Researcher: The target is a bacterial DUF2442 domain-containing protein.
Target sequence: MNYELVDAKYVKDFVVWVQFDDGVQGEIDLKPELYGPVFEPLLDPSQFRKFSIHPEFHTLVWESGADIAPEFLHEKAQSCGGIEENRRF
Starting binder, a 92-residue minibinder: QVRVVLDEPPSIMRISRENLLEILRRAFGEELERAIREDRVYEGPARVILEDKDGREVLRDIEVEVDGDRAVVYEYDAETGELLRARLFALR

Co-folded model of the target and the binder:
Amino acid sequence: MNYELVDAKYVKDFVVWVQFDDGVQGEIDLKPELYGPVFEPLLDPSQFRKFSIHPEFHTLVWESGADIAPEFLHEKAQSCGGIEENRRF
Amino acid sequence: QVRVVLDEPPSIMRISRENLLEILRRAFGEELERAIREDRVYEGPARVILEDKDGREVLRDIEVEVDGDRAVVYEYDAETGELLRARLFALR
């Protein structure tokens, strides 16, 4: 892996914007991943918003121990940023 | 050397030992390499002897849950059973 997660911000609903040190960035809808004993509790929006970037592993992490590998986020960010399909006007 | 034994809950797809080792390498990096270099072997789902930032040996139990292309690696404190981390990966 030759990139690192360097920034992450809440956008809306279950969408997070992420940025990597290789210039890749995008918005990712994480709702499809929020199942199972550790990730399903993040369907509470107040808990979902409380993420940070792990200082050693550079993963997207929550206090509950839910953690998302940077390569998962990087691949999703490259495939068009999650929610930008709304082509209007 | 790290020995890994998979438990397979009914709801989890089977993972090959090669894919498991790669997931563990991605999840633990330098710590897994240190355990292998120090020839520490364990039994269970997967038990690793690691070194924390203070130089103390710590024991971890690892489980892997796979559903299609989604994998979650659970890391537990082997002494207390406390969940320390559940890391989501995409399998290729």
Everything we say here about structure and binding is computed, not observed. Take R70Q, R87P and F89Y first. On the binder's strand 4, R70 hydrogen-bonds to the backbone of the target's E33 and Y35, packs on Y35 and forms a salt bridge with E33. On strand 5, R87 pairs with the target's D67 and packs on F57, T59 and A69, while F89 packs on A69. Could these changes cost the binder some of its grip?

Modeller: Yes, the grip is predicted to loosen greatly, so the starting design remains the working design. The model finds no reliable placement for this variant, so there are no new contacts to read. One likely factor is charge: neither glutamine nor proline can replace an arginine's salt bridge.

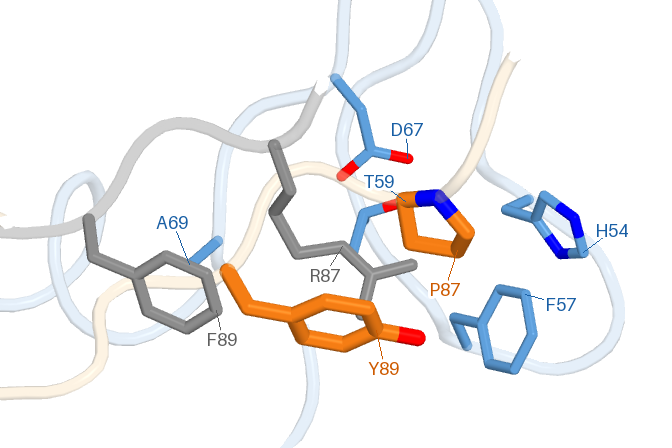
R87P and F89Y, the variant laid onto the earlier design's pose, with old side chains gray, new ones orange and the target's H54, F57, T59, D67 and A69 blue. Here and below, any dashes link polar atoms that lie close in one sampled model; the text goes by what most predictions agree on, which may be fewer bonds.

Researcher: Next, R70Y with A86N. R70 has the contacts I just described. A86, on strand 5, packs on the target's V38 and shares backbone hydrogen bonds with its G65 and D67. Would this variant hurt the binder's grip?

Modeller: Yes, it is predicted to weaken binding by a wide margin, and neither change is kept. Again no trustworthy pose emerges. Tyrosine is aromatic but uncharged, so it probably can't answer the target's E33 as arginine does. A86N may contribute too.

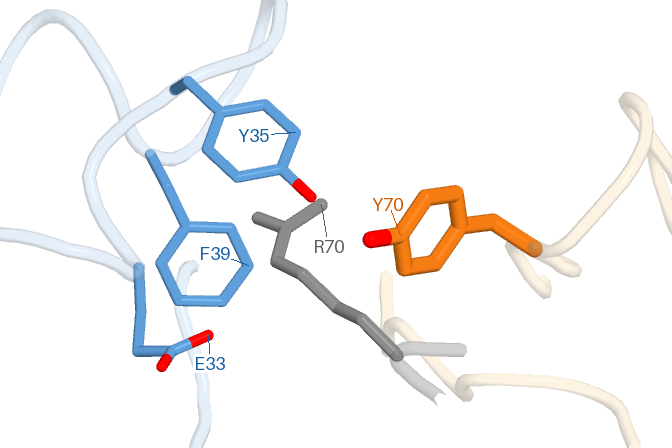
R70Y, the variant laid onto the earlier design's pose, near the target's E33, Y35 and F39.

Researcher: Now I12P, I15L and P45S. The first two sit in a loop and the third on strand 2, and none has a steady contact with the target. If they went in, would the complex be more or less stable?

Modeller: More stable, by a plain margin in the predictions, so all three carry forward. The new residues don't touch the target either. Elsewhere, R70 now also packs on the target's E33, and Y74 on its P37. The contacts don't show how the changes bring this about.

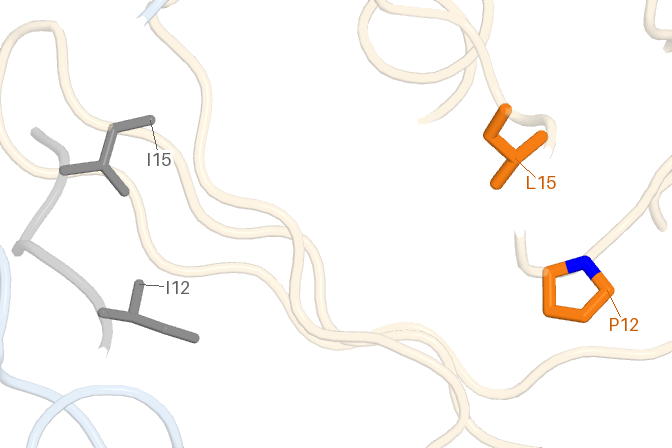
I12P and I15L, the old binder laid onto the new pose, with no target residue close enough to be drawn.

Researcher: What about R70W with F89W? R70 now hydrogen-bonds to the side chain of the target's Y35 as well, besides its backbone bonds and its salt bridge with E33. F89 only grazes A69 and F72. Is this pair likely to hurt the interaction?

Modeller: Yes, it likely hurts it badly, and the working design stands. The model can't place this variant with confidence. Tryptophan offers a large aromatic surface but no positive charge for E33, which is a plausible part of the loss.

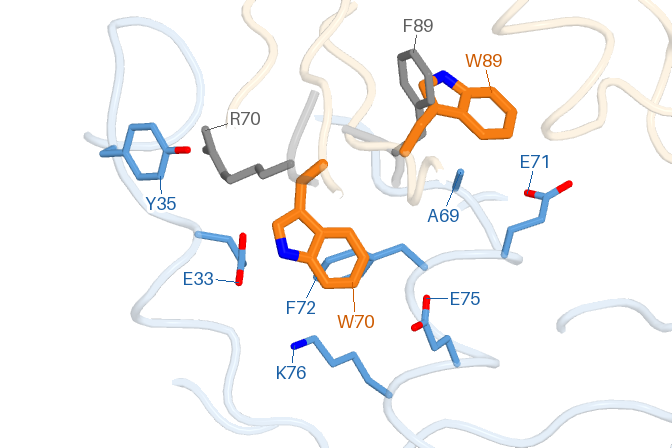
R70W and F89W, near the target's E33, Y35, A69, E71, F72, E75 and K76.

Researcher: Then R70S, R87K and L88H. R70 is as before, and R87 pairs with the target's D67 and packs on D67 and A69. L88, on strand 5, packs on E33, F39, I68 and F72 and shares backbone hydrogen bonds with D67 and A69. Could this cost the binder some grip?

Modeller: Yes, the predicted grip loosens severely, and nothing carries over. No dependable pose is available. Serine is short and uncharged, and histidine is more polar than the leucine it replaces among greasy neighbors, so either could contribute. The variant can't separate them.

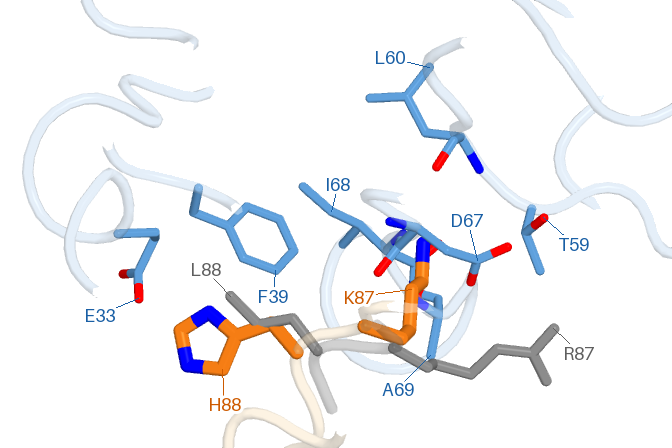
R87K and L88H, the variant laid onto the earlier design's pose, near the target's E33, F39, T59, L60, D67, I68 and A69.

Researcher: Consider M13F and I36L. M13, in the loop, packs on the target's H54 and F57. I36, in helix 1, has no steady contact. Would this variant harm the grip?

Modeller: No, it is predicted to improve it plainly, and both changes join the working design. F13 keeps its packing on F57 but gives up H54, while L36 still touches nothing. An aromatic ring suits a phenylalanine neighbor, which may help, though I36L arrived at the same time.

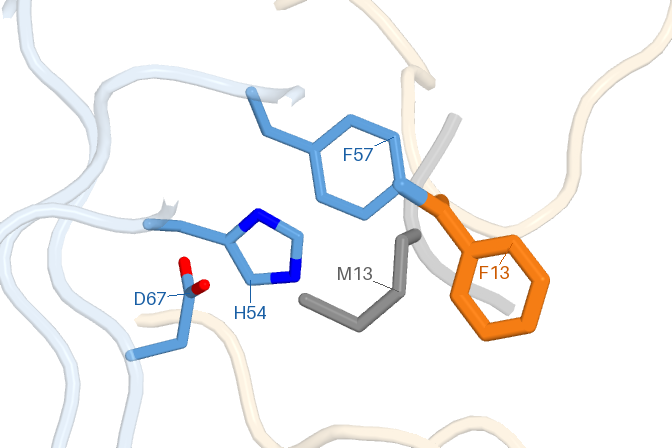
M13F, near the target's H54, F57 and D67.

Researcher: Next come R14V, D39N and L59V. R14, in the loop, packs on the target's F57. D39, in another loop, and L59, on strand 3, make no steady contact. Would the complex be more or less stable?

Modeller: Less stable, by a plain margin in the predictions, so none is adopted. V14 still packs on F57, and the other two remain clear of the target. The contacts leave this result unexplained.

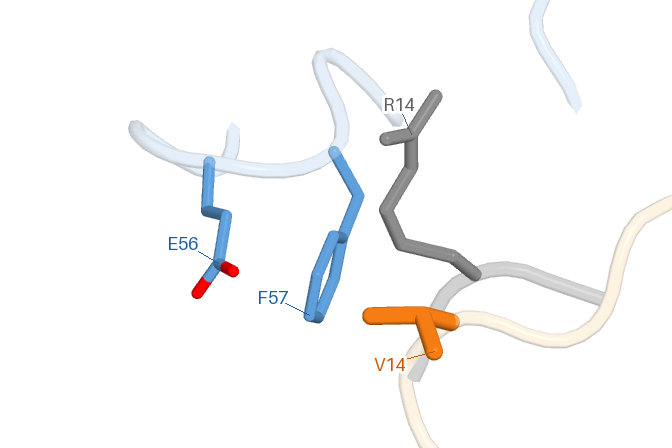
R14V, near the target's E56 and F57.

Researcher: How about E65Y, Y74M and R85F? E65, on strand 3, skims the target's Y35 and G36. Y74, on strand 4, packs on P37 and V38, and R85, on strand 5, on F57 and D67. Are these likely to hurt the interaction?

Modeller: No, the interaction is predicted to stay about the same, and the working design is left unchanged. Y65 packs on Y35, G36 and P37, and M74 keeps both its contacts. F85 holds F57 but drops D67, and F13 lets go of F57. Those gains and losses may roughly cancel.

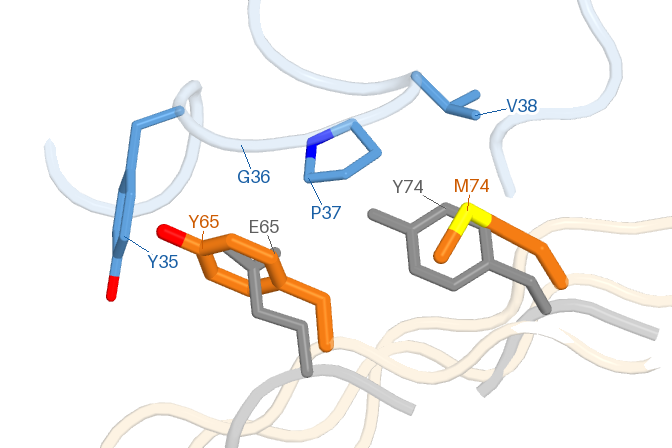
E65Y and Y74M, near the target's Y35, G36, P37 and V38.

Researcher: Now R17L with R85E. R17, in helix 1, packs on the target's E71, and R85 packs on F57 and D67. Could that cost the binder some grip?

Modeller: No, the predicted grip stays about as before, and neither change is carried forward. L17 still packs on E71. E85 puts a negative charge close to the target's D67, which should be unfavorable, but R14 gains a salt bridge with that same residue, perhaps compensating. F13 loses F57, while L83 picks up V38.

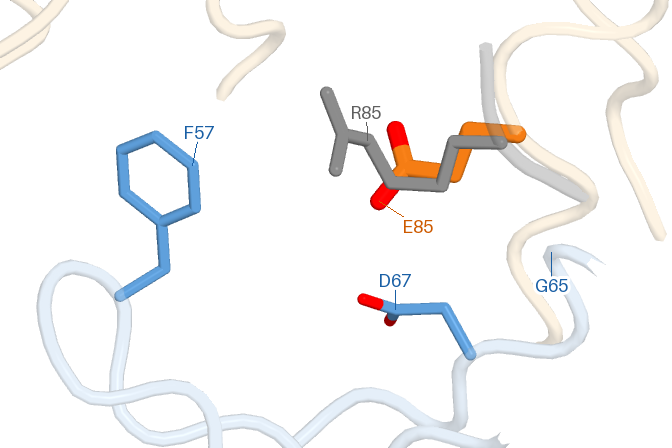
R85E, near the target's F57, G65 and D67.

Researcher: Then R70K with R87K, which keeps both positive charges. R70 has its salt bridge with the target's E33, its bonds to the backbone of E33 and Y35, and its packing on both. R87 pairs with D67 and packs on D67 and A69. Would this variant weaken the grip?

Modeller: Yes, it is predicted to weaken binding greatly, so both arginines stay. K87 retains every listed contact. K70 keeps the salt bridge, bonds to Y35's side chain and packs on F72, but loses the backbone bonds. Arginine can make more hydrogen bonds than lysine, which may matter here. The binder's D67 also loses its bond to the target's Y35, and V72 its packing on F39.

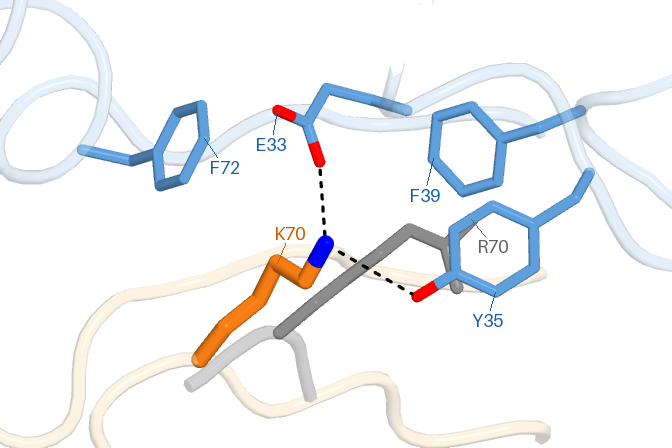
R70K, near the target's E33, Y35, F39 and F72.

Researcher: What of V72L, R87D and L88I? V72, on strand 4, packs on the target's F39. R87 pairs with D67, and L88 packs on E33, F39, I68 and F72. More stable or less?

Modeller: Much less stable, by prediction, and the working design holds. No pose can be relied on. R87D is the natural suspect, since it would set one negative charge against another at the target's D67, but the other two changes can't be cleared.

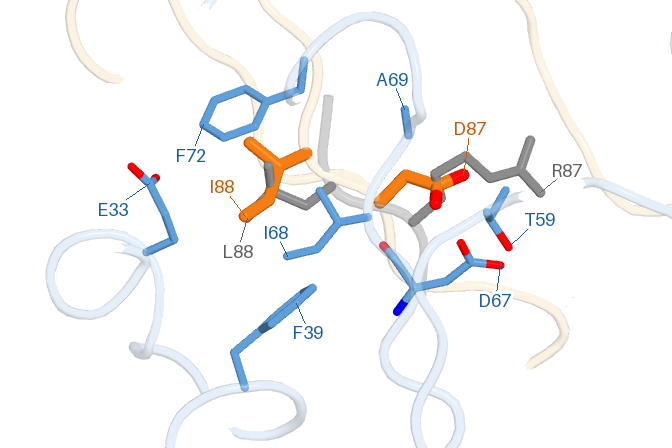
R87D and L88I, near the target's E33, F39, T59, D67, I68, A69 and F72.

Researcher: Next, R70F with L88A. Both positions have the contacts already described: R70 with the target's E33 and Y35, L88 in the greasy patch. Is this likely to hurt the interaction?

Modeller: Yes, it likely hurts it a great deal, and neither change is kept. The model offers no firm pose. Phenylalanine lacks the charge for E33, and alanine is too small to fill leucine's space, so both may play a part.

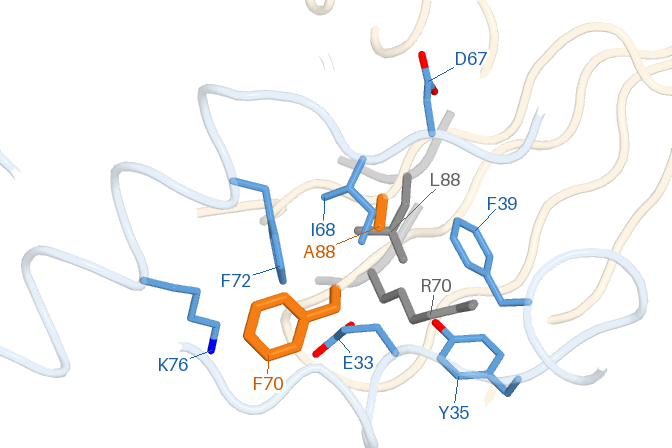
R70F and L88A, near the target's E33, Y35, F39, D67, I68, F72 and K76.

Researcher: Consider F13Y, D67E and F89I. F13 packs on the target's F57. The binder's own D67, on strand 3, hydrogen-bonds to the target's Y35 and packs on it. F89 brushes A69 and F72. Could these cost some grip?

Modeller: Yes, the grip is predicted to loosen plainly, and the working design stays put. Y13 loses F57, E67 keeps its bond to Y35 but not its packing, and I89 still only brushes its neighbors. R14 gains a salt bridge with E56. The lost packing may outweigh that gain.

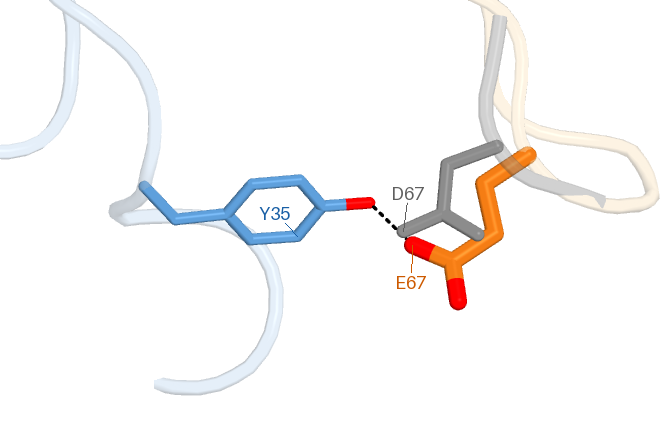
D67E, near the target's Y35.

Researcher: Now R17D, L88P and A90R. R17 packs on the target's E71, L88 sits in the greasy patch with its backbone bonds to D67 and A69, and A90, on strand 5, grazes F72. Would this variant hurt the grip?

Modeller: Yes, it is predicted to weaken binding heavily, and none of it is retained. The pose shifts. D17 lies near E71, like charge to like, and P88 loses E33, F72 and the backbone bonds. R90 gains a salt bridge with E33 and a bond to P32's backbone, evidently too little. Proline has no backbone N–H to offer, a likely handicap on this strand.

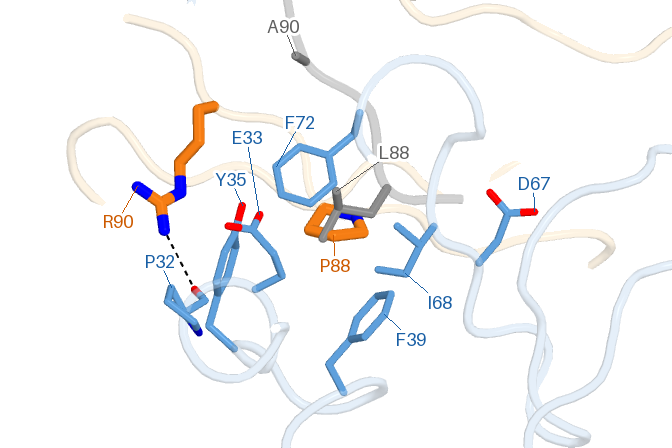
L88P and A90R, near the target's P32, E33, Y35, F39, D67, I68 and F72.

Researcher: Next, P10V, R14V and D39N. R14 packs on the target's F57, while P10, in the loop, and D39 have no steady contact. More stable or less?

Modeller: More stable, plainly so in the predictions, and all three enter the working design. None of the new residues touches the target, but P12 and L15 now join F13 in packing on F57. That greasy cluster may help. R14V and D39N did worse alongside L59V, so their company matters.

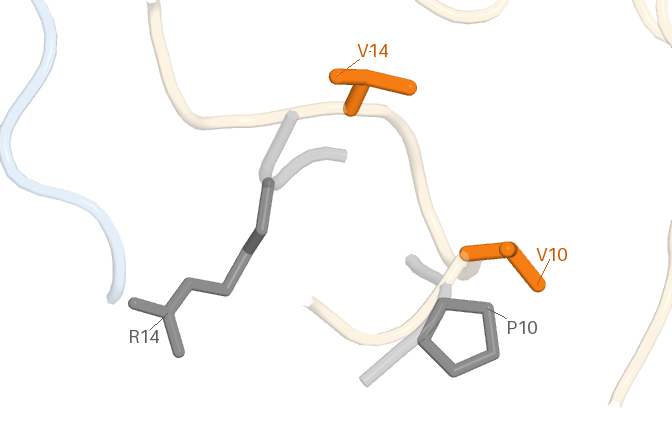
P10V and R14V, the old binder laid onto the new pose, with no target residue close enough to be drawn.

Researcher: Take R70K, R87Y and F89L. R70 and R87 hold the target's E33 and D67 by salt bridges, and F89 skims A69 and F72. Is the interaction likely to suffer?

Modeller: Yes, it likely suffers badly, and the working design is untouched. The pose shifts. K70 keeps its salt bridge but loses the backbone bonds, Y87 packs only on D67, and L89 still skims. Uncharged tyrosine can't form R87's salt bridge, one probable cost. F13 and L15 also leave F57.

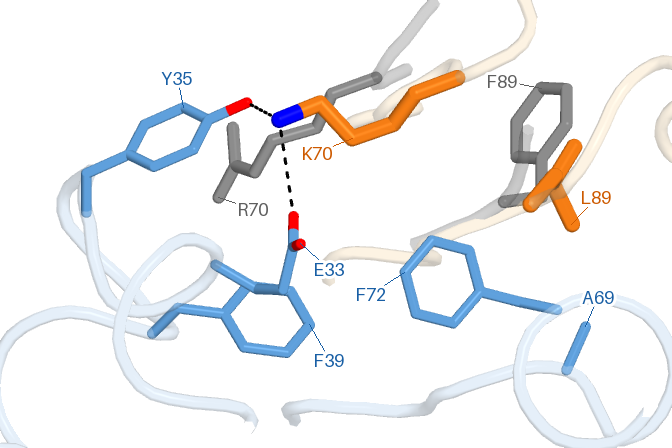
R70K and F89L, near the target's E33, Y35, F39, A69 and F72.

Researcher: And L15Y with E65Q? L15 packs on the target's F57, and E65 skims Y35 and G36. Could this cost the binder some grip?

Modeller: Yes, the predicted grip loosens plainly, and both changes are dropped. Y15 no longer has a steady contact, and Q65 touches only Y35, though V14 now packs on F57. Losing L15's greasy contact is a reasonable suspect.

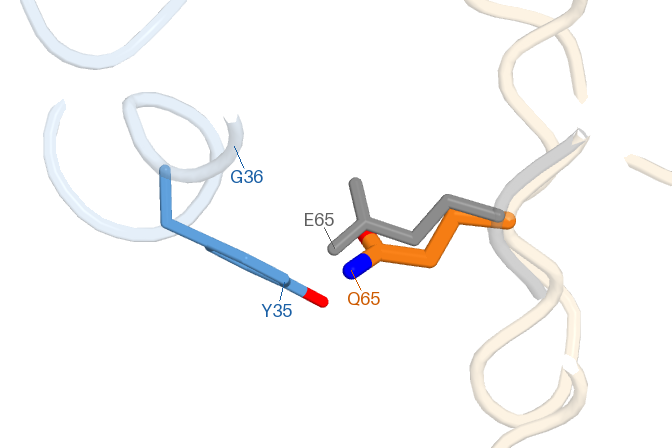
E65Q, near the target's Y35 and G36.

Researcher: Where does that leave the best design?

Modeller: The overall best is the variant that added P10V, R14V and D39N to I12P, I15L, P45S, M13F and I36L. It is predicted to bind far better than the start.
Final binder: QVRVVLDEPVSPFVLSRENLLEILRRAFGEELERALRENRVYEGSARVILEDKDGREVLRDIEVEVDGDRAVVYEYDAETGELLRARLFALR

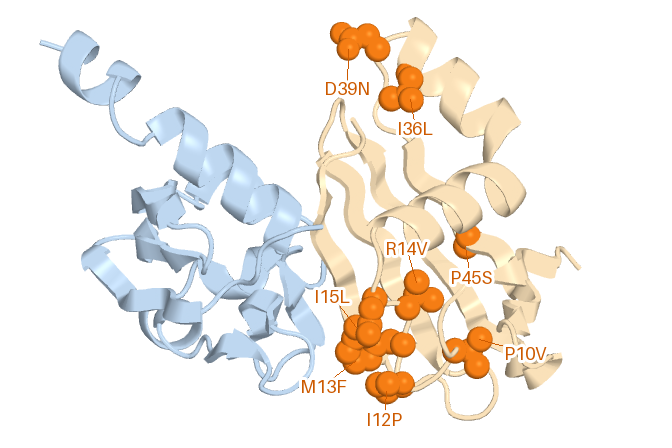
The whole complex, target pale blue and binder pale orange, with the side chains that differ from the start as orange spheres.

Researcher: So what does this target want from a binder?

Modeller: The predictions favor arginine at 70, facing the target's E33 and the backbone beside it. Every replacement there fares far worse, even lysine, though always with other changes. They favor arginine at 87 too, opposite the target's D67; lysine there was never tried alone. Position 88 calls for leucine, greasy and well sized for the patch around F39, I68 and F72. Histidine, isoleucine, alanine and proline all appear in heavy losses, again in company.

Around the target's F57, the predictions favor a greasy loop at 12, 13 and 15; tyrosine at 13 or 15 appears only in weaker variants. The binder's D67 is best kept for its bond to Y35. Positions 74 and 85 look more forgiving.

Avoid giving up the positive charges at 70 and 87, breaking up the greasy patch, or placing proline at 88. Be wary of acids near the target's own acids, although R85E was tolerated alongside R17L.